The target was a HEAT repeat protein from Firmicutes bacterium ADurb.Bin300.

Target sequence: MIENEKNAYKKYYAENPAALSLKFCNELKELGYEFEVPSQTKGFMPKHKETILPIAIRYYQQAKKDEKNFFLDFFHFKGFDEVIPMLLEDFYSPDTPSLTREFIGETFRLICSEKYIDDYLKILANTELGGQRNSIIALLGKLKSDTAIPLLIAALDEGKNITTNAISALGQYKQPEFRPYFERFLDHENSYYRREAKTALKKLDKQLEKEKKST

Starting minibinder sequence: MKLEIKEIAAQDYYVEYFNEETKELVEAYARIRNGKLALISKADPELVEKVKEKLIKIFGVEDDD

A model of the two together, with the target as the first chain:
């Protein structure tokens, strides 16, 4: 509820009066933006990108560790390619908290840029990153990158939600030749692998039926 | 079930959850925005959903569909 969120922010800022998210919100209020809680400020981005994005980048760069998470919200828009080099640097930094790195990966997925596919392939190929690659797997499937296919196929064997995400990503391609990869999981002991495989096959069959009717 | 929650920034939480079935301790990042909960975790989706259901009740919020 919005009232609970107001009270939580009020308490947090009373305890953390130097918080960068508070300073950011005050700067936006001085520019004339009106909102009740800090989380509403990202709602201005569709129409006010030219004003707010430079400000959000500045605060993101000042922010340390978990404070960065608030400012990442301002980059969750398709086509915000200009922030990707900065985010890649933080993604690779050993100082970045594990969960912040995962959220940077999700930010890459939401920006959905085709310009950085080679960087995403490098991330996916680094299996030591484990589940921190999950959003990259989803992104590469959304982009339907041909160069990602061998790495996505290899990810099918990694286990846990890497496998689940790889099945889903390969399913986005709707390619008939991928059918054996999905059928492999139909009798698997893991119910989520079975569910994702069935979904991928359903999408493929629906696409093939649509193509038959068009001919 | 053992669920531990730590506020790490305004409306951002670090969460630990013990899966009694697999004996696995898993980590998640929870955020609340506009009364809606989003959960990011490496755990299997079934476990993530169980944790999300509990957090929704604890925080009195909605799922971020």
């Amino acid at each position: 509820m919005i009232e609970n969120e107001k009270n939580a922010y009020k308490k947090y800022y009373a305890e953390n009066p130097a918080a960068l998210s508070l300073k950011f919100c005050n700067e936006l209020k001085e520019l004339g933006y009106e909102f009740e809680v800090p989380s509403q400020t990202k709602g201005f981005m569709p129409k006010h990108k030219e004003t707010i994005l430079p400000i959000a980048i500045r605060y993101y760069q000042q922010a340390k560790k978990d404070e960065k998470n608030f400012f990442l919200d301002f980059f969750h828009f398709k086509g915000f390619d200009e922030v990707i080099p900065m985010l890649l640097e933080d993604f690779y930094s050993p100082d970045t908290p594990s969960l912040t790195r995962e959220f940077i990966g999700e930010t890459f997925r939401l920006i959905c840029s085709e310009k950085y596919i080679d960087d995403y392939l490098k991330i996916l190929a680094n299996t030591e990153l484990g589940g921190q690659r999950n959003s990259i797997i989803a992104l590469l499937g959304k982009l339907k990158s041909d160069t990602a296919i061998p790495l996505l196929i290899a990810a099918l064997d990694e286990g846990k939600n890497i496998t689940t995400n790889a099945i889903s990503a390969l399913g986005q391609y709707k390619q008939p030749e991928f059918r054996p990869y999905f059928e492999r999981f139909l009798d698997h002991e893991n119910s989520y692998y079975r569910r994702e495989a069935k979904t991928a096959l359903k999408k493929l069959d629906k696409q093939l039926e649509k193509e038959k009717k068009s001919t | 079930m053992k669920l531990e929650i730590k506020e790490i920034a305004a409306q951002d939480y670090y969460v630990e959850y013990f899966n009694e079935e697999t004996k696995e301790l898993v980590e998640a990042y929870a955020r609340i925005r506009n009364g809606k909960l989003a959960l990011i975790s490496k755990a299997d989706p079934e476990l993530v959903e169980k944790v999300k259901e509990k957090l929704i009740k604890i925080f009195g919020v909605e799922d971020d569909d």

All structures were computed, as was every judgement of whether a change strengthened, weakened or preserved binding; nothing was measured.

The first candidate carried A9Y+A28M, in the binder's first and third strands. Its parent, the best design so far, was the starting sequence, which could not be placed reliably on the target, so neither alanine had known contacts. Per the model, the pair probably impaired recognition of the target. The candidate's placement was equally uncertain and offered no explanation.

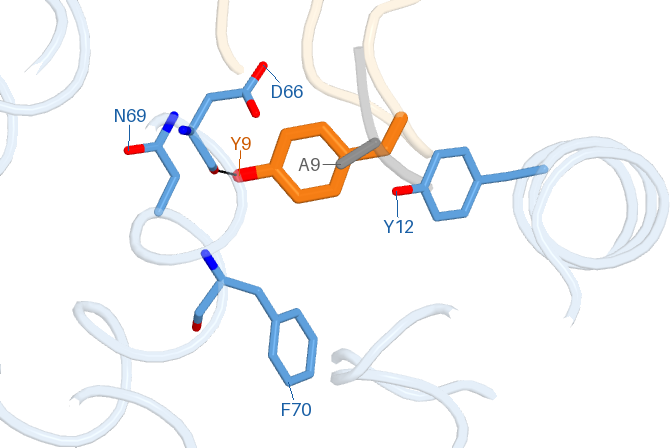
A9Y near target Y12, D66, N69 and F70, with the old side chain gray, the new one orange and target residues blue. The close-ups each come from a single predicted structure, whose polar contacts are dashed; the text counts only contacts that most of the models share.

I8Y+A9Y put adjacent tyrosines in the first strand, where neither old residue had an established partner. The result was a predicted regression from the parent. The added aromatic surface brought no dependable binding mode.

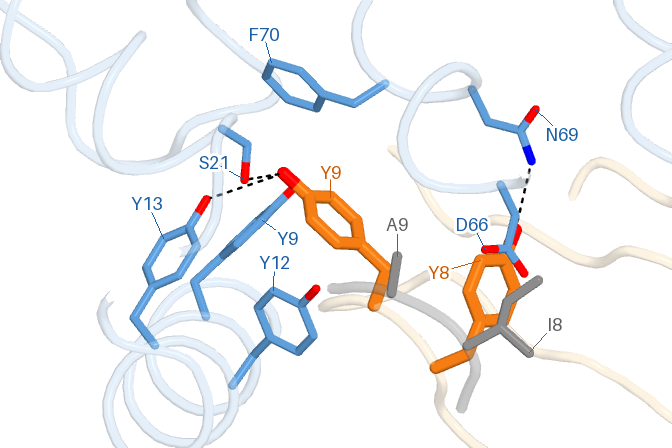
I8Y+A9Y near target Y9, Y12, Y13 and F70.

A10P+P45K+E46S altered a loop alanine and two residues at the start of the binder's helix, all without defined contacts. Introduced together, they compromised the computed affinity. The complex remained unresolved, and no single replacement could be blamed.

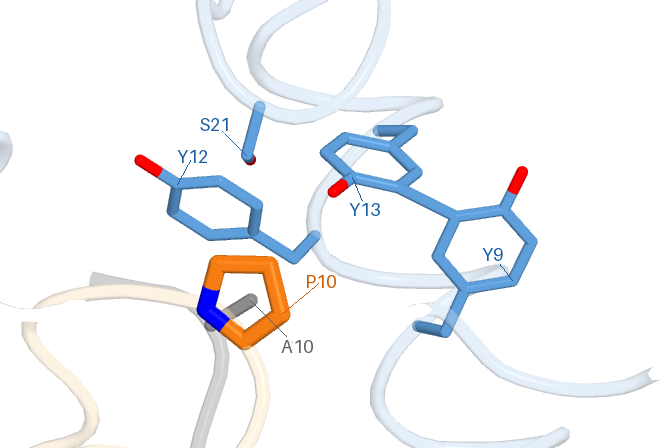
A10P near target Y9, Y12, Y13 and S21.

A10W+A43Y exchanged two loop alanines, also without known partners, for large aromatics. Compared with the parent, this candidate was predicted to have reduced affinity. Neither ring could be assigned a contact.

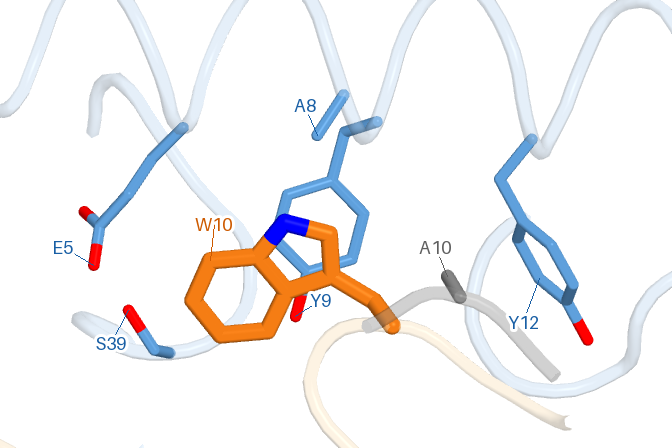
A10W near target E5, A8, Y9 and Y12.

Q11I+G35S changed two other loop residues whose relation to the target was undetermined. According to the model, recognition probably suffered. Removing a polar amide and a flexible glycine left the orientation unsettled and the cause unknown.

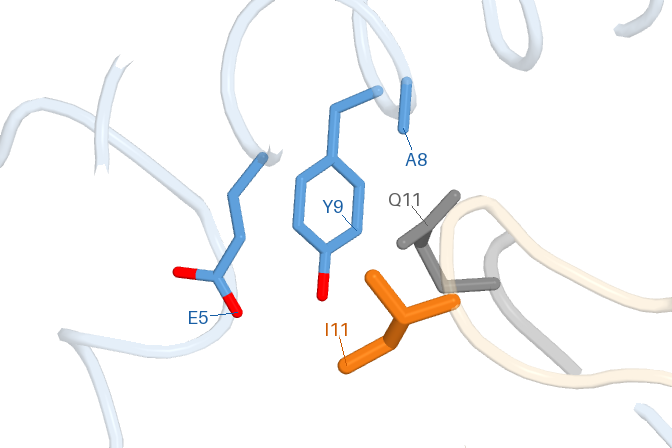
Q11I near target E5, A8 and Y9.

I8K+R33S+P45K added lysines to the first strand and the helix and removed an arginine from the third strand, again at sites with no assignable contacts. The prediction was a step back from the parent. No credible complex emerged to account for it.

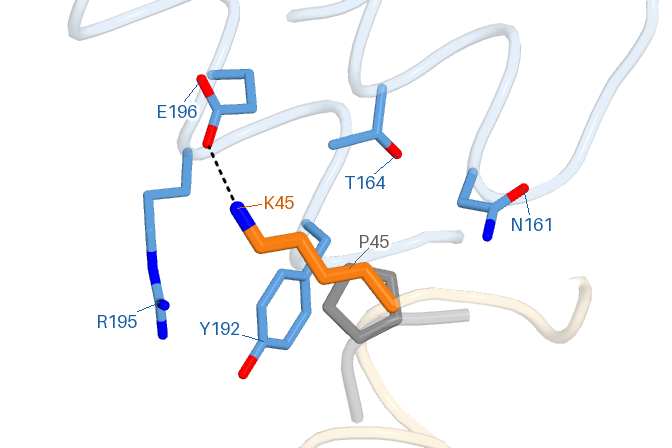
P45K near target T164, Y192, R195 and E196.

A9Y+R31W placed aromatics in the first and third strands, where the old residues' partners were unknown. With these replacements, modelled affinity declined. The binder still lacked a well-defined position.

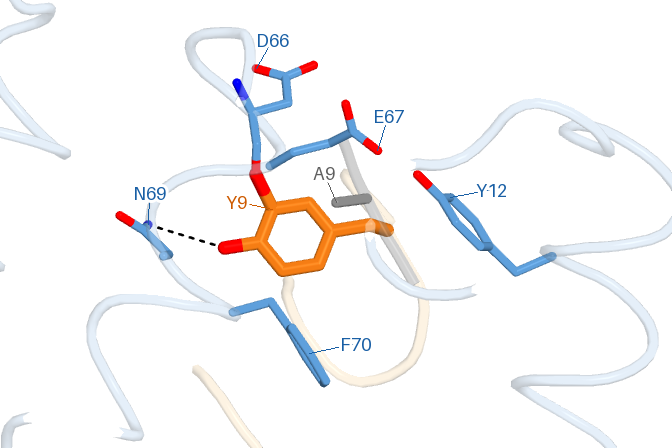
A9Y near target Y12, D66, N69 and F70.

K42H+P45K replaced a loop lysine and the nearby helix proline, neither with established contacts. Relative to the parent, the pair was predicted to enhance affinity greatly, and this candidate became the parent. A defined complex now appeared. Binder H42 hydrogen-bonded to target E102, made backbone hydrogen bonds to E102 and N161, and rested against G131. Binder K45 lay on target Y192, though close to the similarly charged R195. Since P45K had appeared in two unsuccessful candidates, the histidine or the combination probably mattered, perhaps because a compact ring suited the surface beside a glycine.

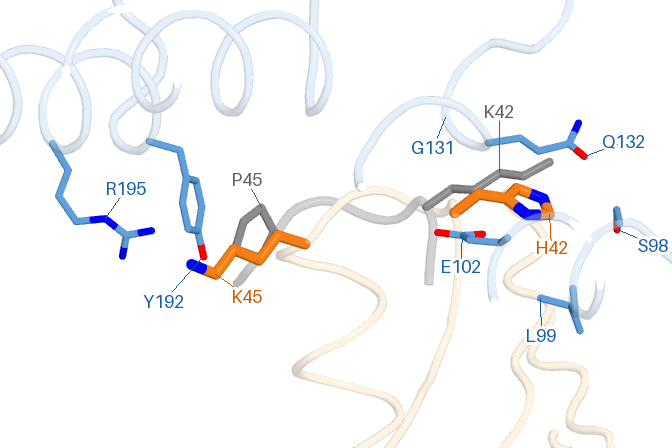
K42H+P45K near target E102, G131, Y192 and R195.

In A10E+R33K, the loop alanine had nestled against target Y9 and Y12, while the strand arginine had only grazed target E5, Y9, S39 and D73. Per the model, recognition was probably severely impaired, and the parent was retained. The defined binding mode vanished. A carboxylate may have been poorly suited to the aromatic patch, although the shorter reach of lysine could also have contributed.

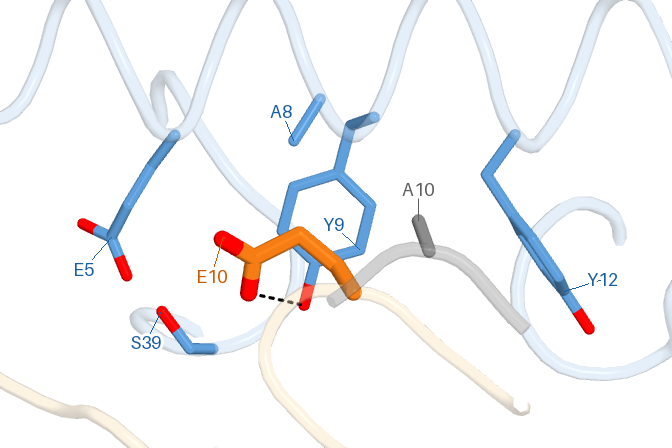
A10E near target E5, A8, Y9 and Y12.

I8F+H42T+D44H changed three contacting residues. Binder I8 had touched target D66 and made a backbone hydrogen bond to Y12, binder H42 had engaged target E102, G131 and N161, and binder D44 had formed a salt bridge with target K160. The candidate was a large predicted regression. It could no longer be positioned reliably, plausibly because the ring at 42 and the charge pair at 44 were removed together.

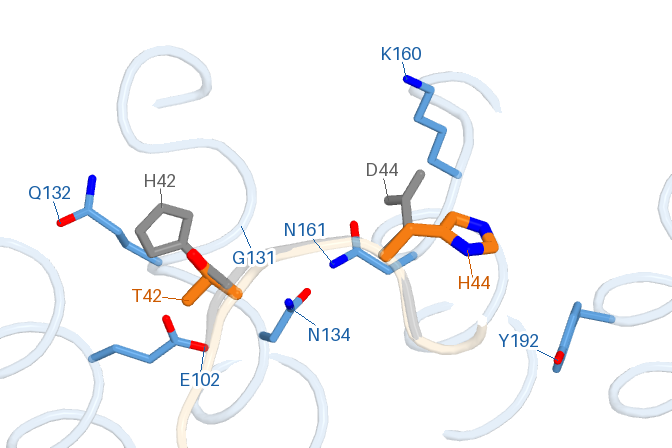
H42T+D44H, overlaid on the parent's pose, near target E102, G131, K160 and N161.

A9Y+S41Y replaced a strand alanine that lay against target Y12 and a loop serine that brushed target L99 and E102. Introduced into the binder, the tyrosines sharply compromised computed affinity. No trustworthy complex remained; one or both may have been difficult to accommodate, but no contacts were available to show this.

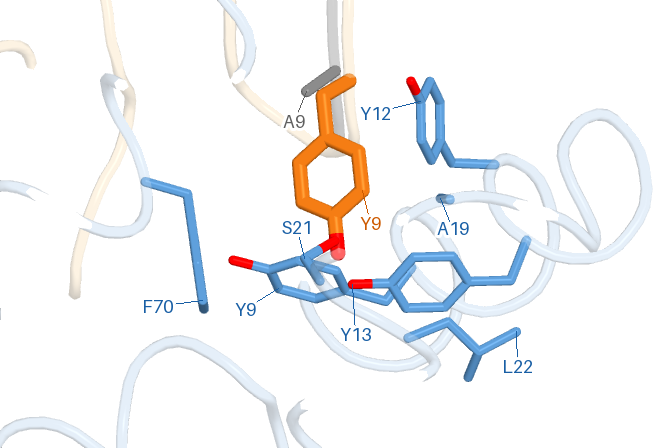
A9Y, overlaid on the parent's pose, near target Y9, Y12, S21 and F70.

E27K+R31W altered the third strand, where the glutamate had been marginally in contact with target S98 and L99 and the arginine had formed a salt bridge with target D73. Compared with the parent, affinity was predicted to fall steeply. Binder K27 just reached target L99, and binder W31 leaned on target F103. Elsewhere, binder H42 lost its backbone hydrogen bond to target E102, and binder D44 its packing against target K160. The bulky ring or the charge reversal may have shifted the binder enough to disturb that loop.

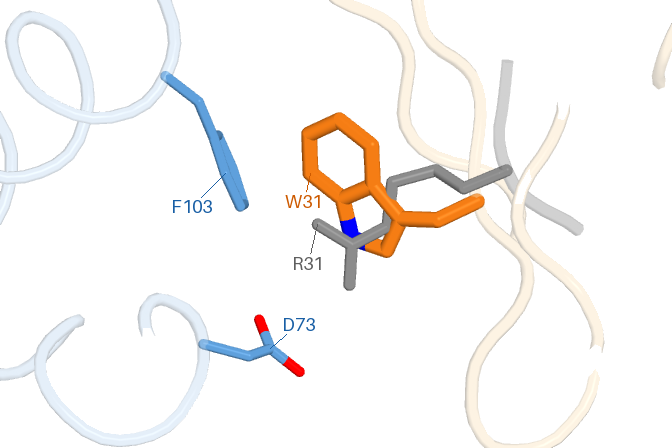
R31W near target D73 and F103.

A10L+E46D enlarged the loop alanine beside target Y9 and Y12 and shortened the helix glutamate that rested on target Y192. The model indicated that recognition was probably much poorer. Binder L10 reached target Y13 and P38 as well as the original tyrosines, but binder D46 kept no steady contact, and binder H42 lost a hydrogen bond to target E102. Wider packing at one site apparently did not make up for leaving Y192 and loosening the loop.

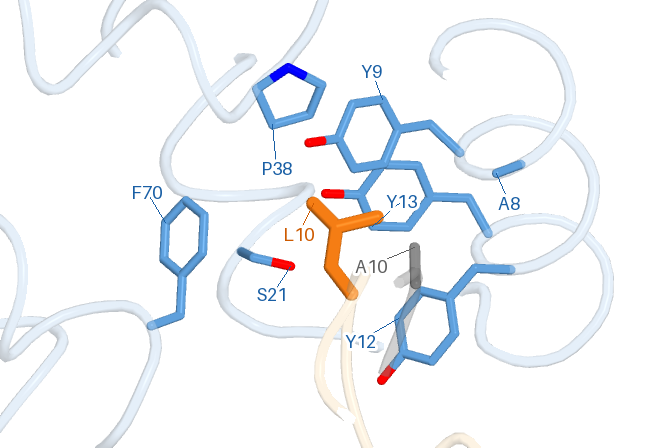
A10L near target Y9, Y12, Y13 and P38.

D12E+H42Y lengthened a second-strand aspartate that had no stable partner and replaced the histidine bonded to target E102 and N161. This was a predicted improvement, and the candidate became the parent. Binder E12 only skimmed target N69 and F70. Binder Y42 gave up the E102 bonds but kept the backbone bond to N161 and spread across target S98, L99, G131 and Q132. Broader packing by the larger ring was the likelier source of the gain, though it was not tested alone.

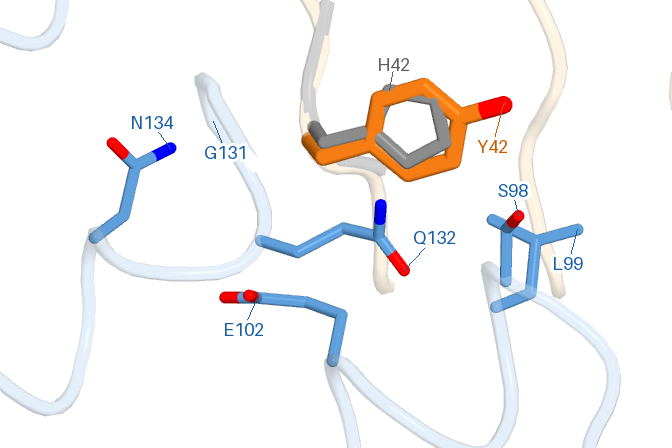
H42Y near target S98, L99, G131 and Q132.

Y29W+E49Q replaced a third-strand tyrosine that sat against target N69, L99 and F103, and a helix glutamate without persistent contacts. The pair compromised modelled affinity. Binder W29 kept N69 and F103 but lost L99, binder Q49 scarcely met target Y192, and binder N34 lost its backbone hydrogen bond to target E5. The indole may have fitted less well, or the neutral amide may have been less suited to the vicinity of target R195.

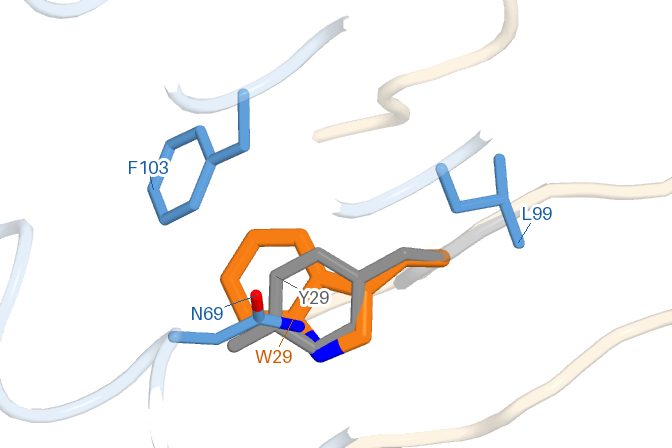
Y29W near target N69, L99 and F103.

In I8V+A9F+E46Y, the two strand residues had contacted target D66 and Y12, respectively, and the helix glutamate target Y192. Compared with the parent, the set was predicted to enhance affinity, and it was carried forward. Binder V8 only brushed target Y12, while binder F9 settled among target Y9, Y12 and F70. Binder Y46 covered target T164, Y192, R195 and E196 and hydrogen-bonded to E196. Both rings plausibly helped by burying more surface. Tyrosine at 9 had appeared only in losing candidates, possibly because its hydroxyl was unwelcome, but the accompanying replacements differed.

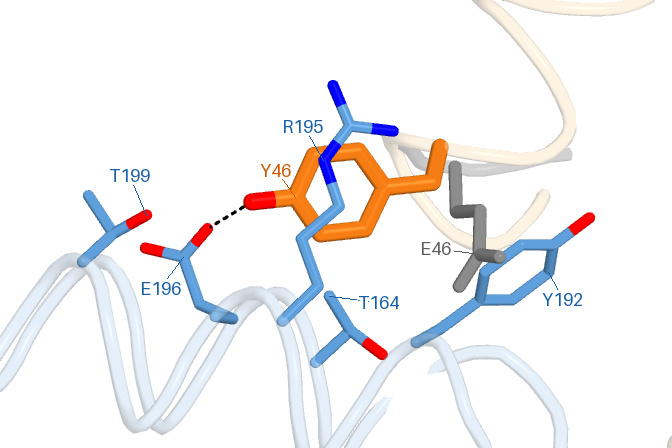
E46Y, with the old binder overlaid on the new pose, near target T164, Y192, R195 and E196.

A10P+Y14E+T22E replaced a loop alanine touching target A8 and Y9, a second-strand tyrosine touching target L99, and a loop threonine touching target K160. Per the model, recognition was probably greatly impaired. Binder P10 added target Y12, and binder E22 kept K160 and hydrogen-bonded to target N190. Binder E14 still met L99 and paired with target K65, but lay near the acidic D66. Binder E12 also approached target D73, and binder Y42 lost L99. Charge repulsion and poorer cover of the leucine may have outweighed the new bonds.

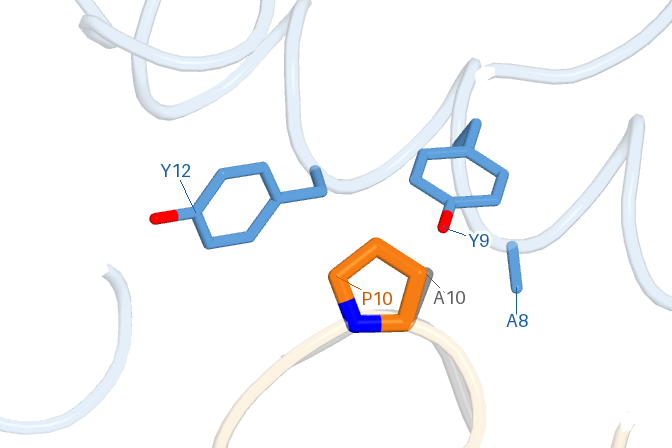
A10P near target A8, Y9 and Y12.

Y29Q+R31I changed the third strand. The tyrosine by then only grazed target N69 and L99, while the arginine paired with target D73 but sat near the positive target K42. The prediction was essentially no change from the parent, which was kept. Binder Q29 made the same faint contacts, and binder I31 rested on target F103. Nonpolar packing and relief of repulsion may have offset the lost salt bridge.

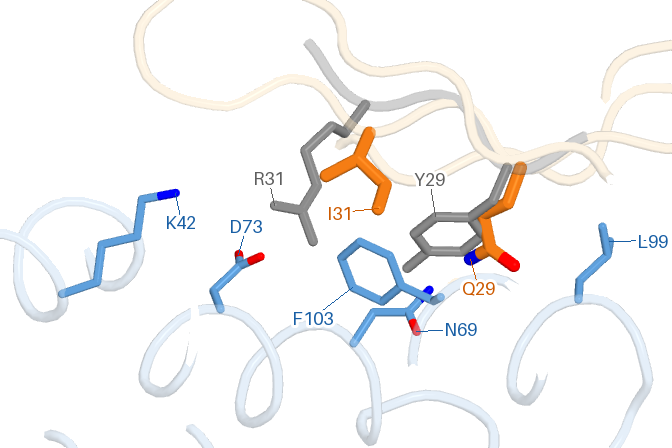
Y29Q+R31I near target K42, N69, D73, L99 and F103.

The best design overall therefore carried I8V+A9F+D12E+K42Y+P45K+E46Y. It had a confidently modelled interface and was predicted to bind far better than the starting design.

Final sequence: MKLEIKEVFAQEYYVEYFNEETKELVEAYARIRNGKLALISYADKYLVEKVKEKLIKIFGVEDDD

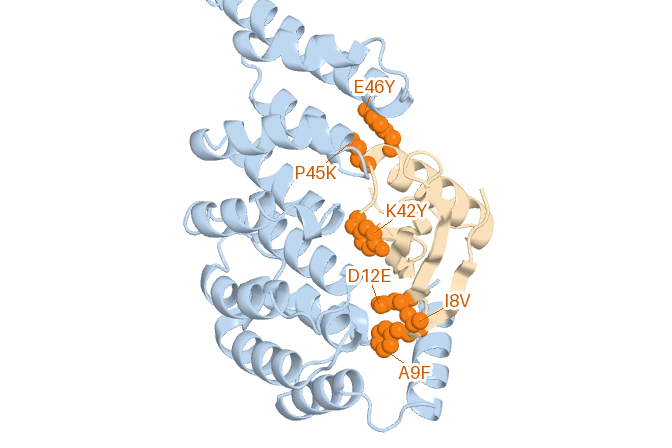
The final complex, with the target pale blue, the binder pale orange and side chains differing from the start as orange spheres.

Although no replacement was tested singly, the predictions favored aromatic side chains at three binder positions: phenylalanine at 9 among target Y9, Y12 and F70; tyrosine at 42 against target L99, G131 and Q132; and tyrosine at 46 along the target helix bearing Y192, R195 and E196. Polar residues supported these contacts. In the final model, binder D44 hydrogen-bonded to target T164 and N161, while binder K45, E49 and R33 formed salt bridges with target E196, R195 and E5, respectively.

The predictions also favored keeping alanine at binder position 10, since every candidate that changed it lost, and tyrosine at 14 against target L99. Binder positions 29 and 31 tolerated glutamine and isoleucine together, whereas tryptophan at either occurred only in poorer candidates. Other features of poorer candidates were tyrosine at 9, short side chains at 42 or 46, and acidic groups near target D66 and D73.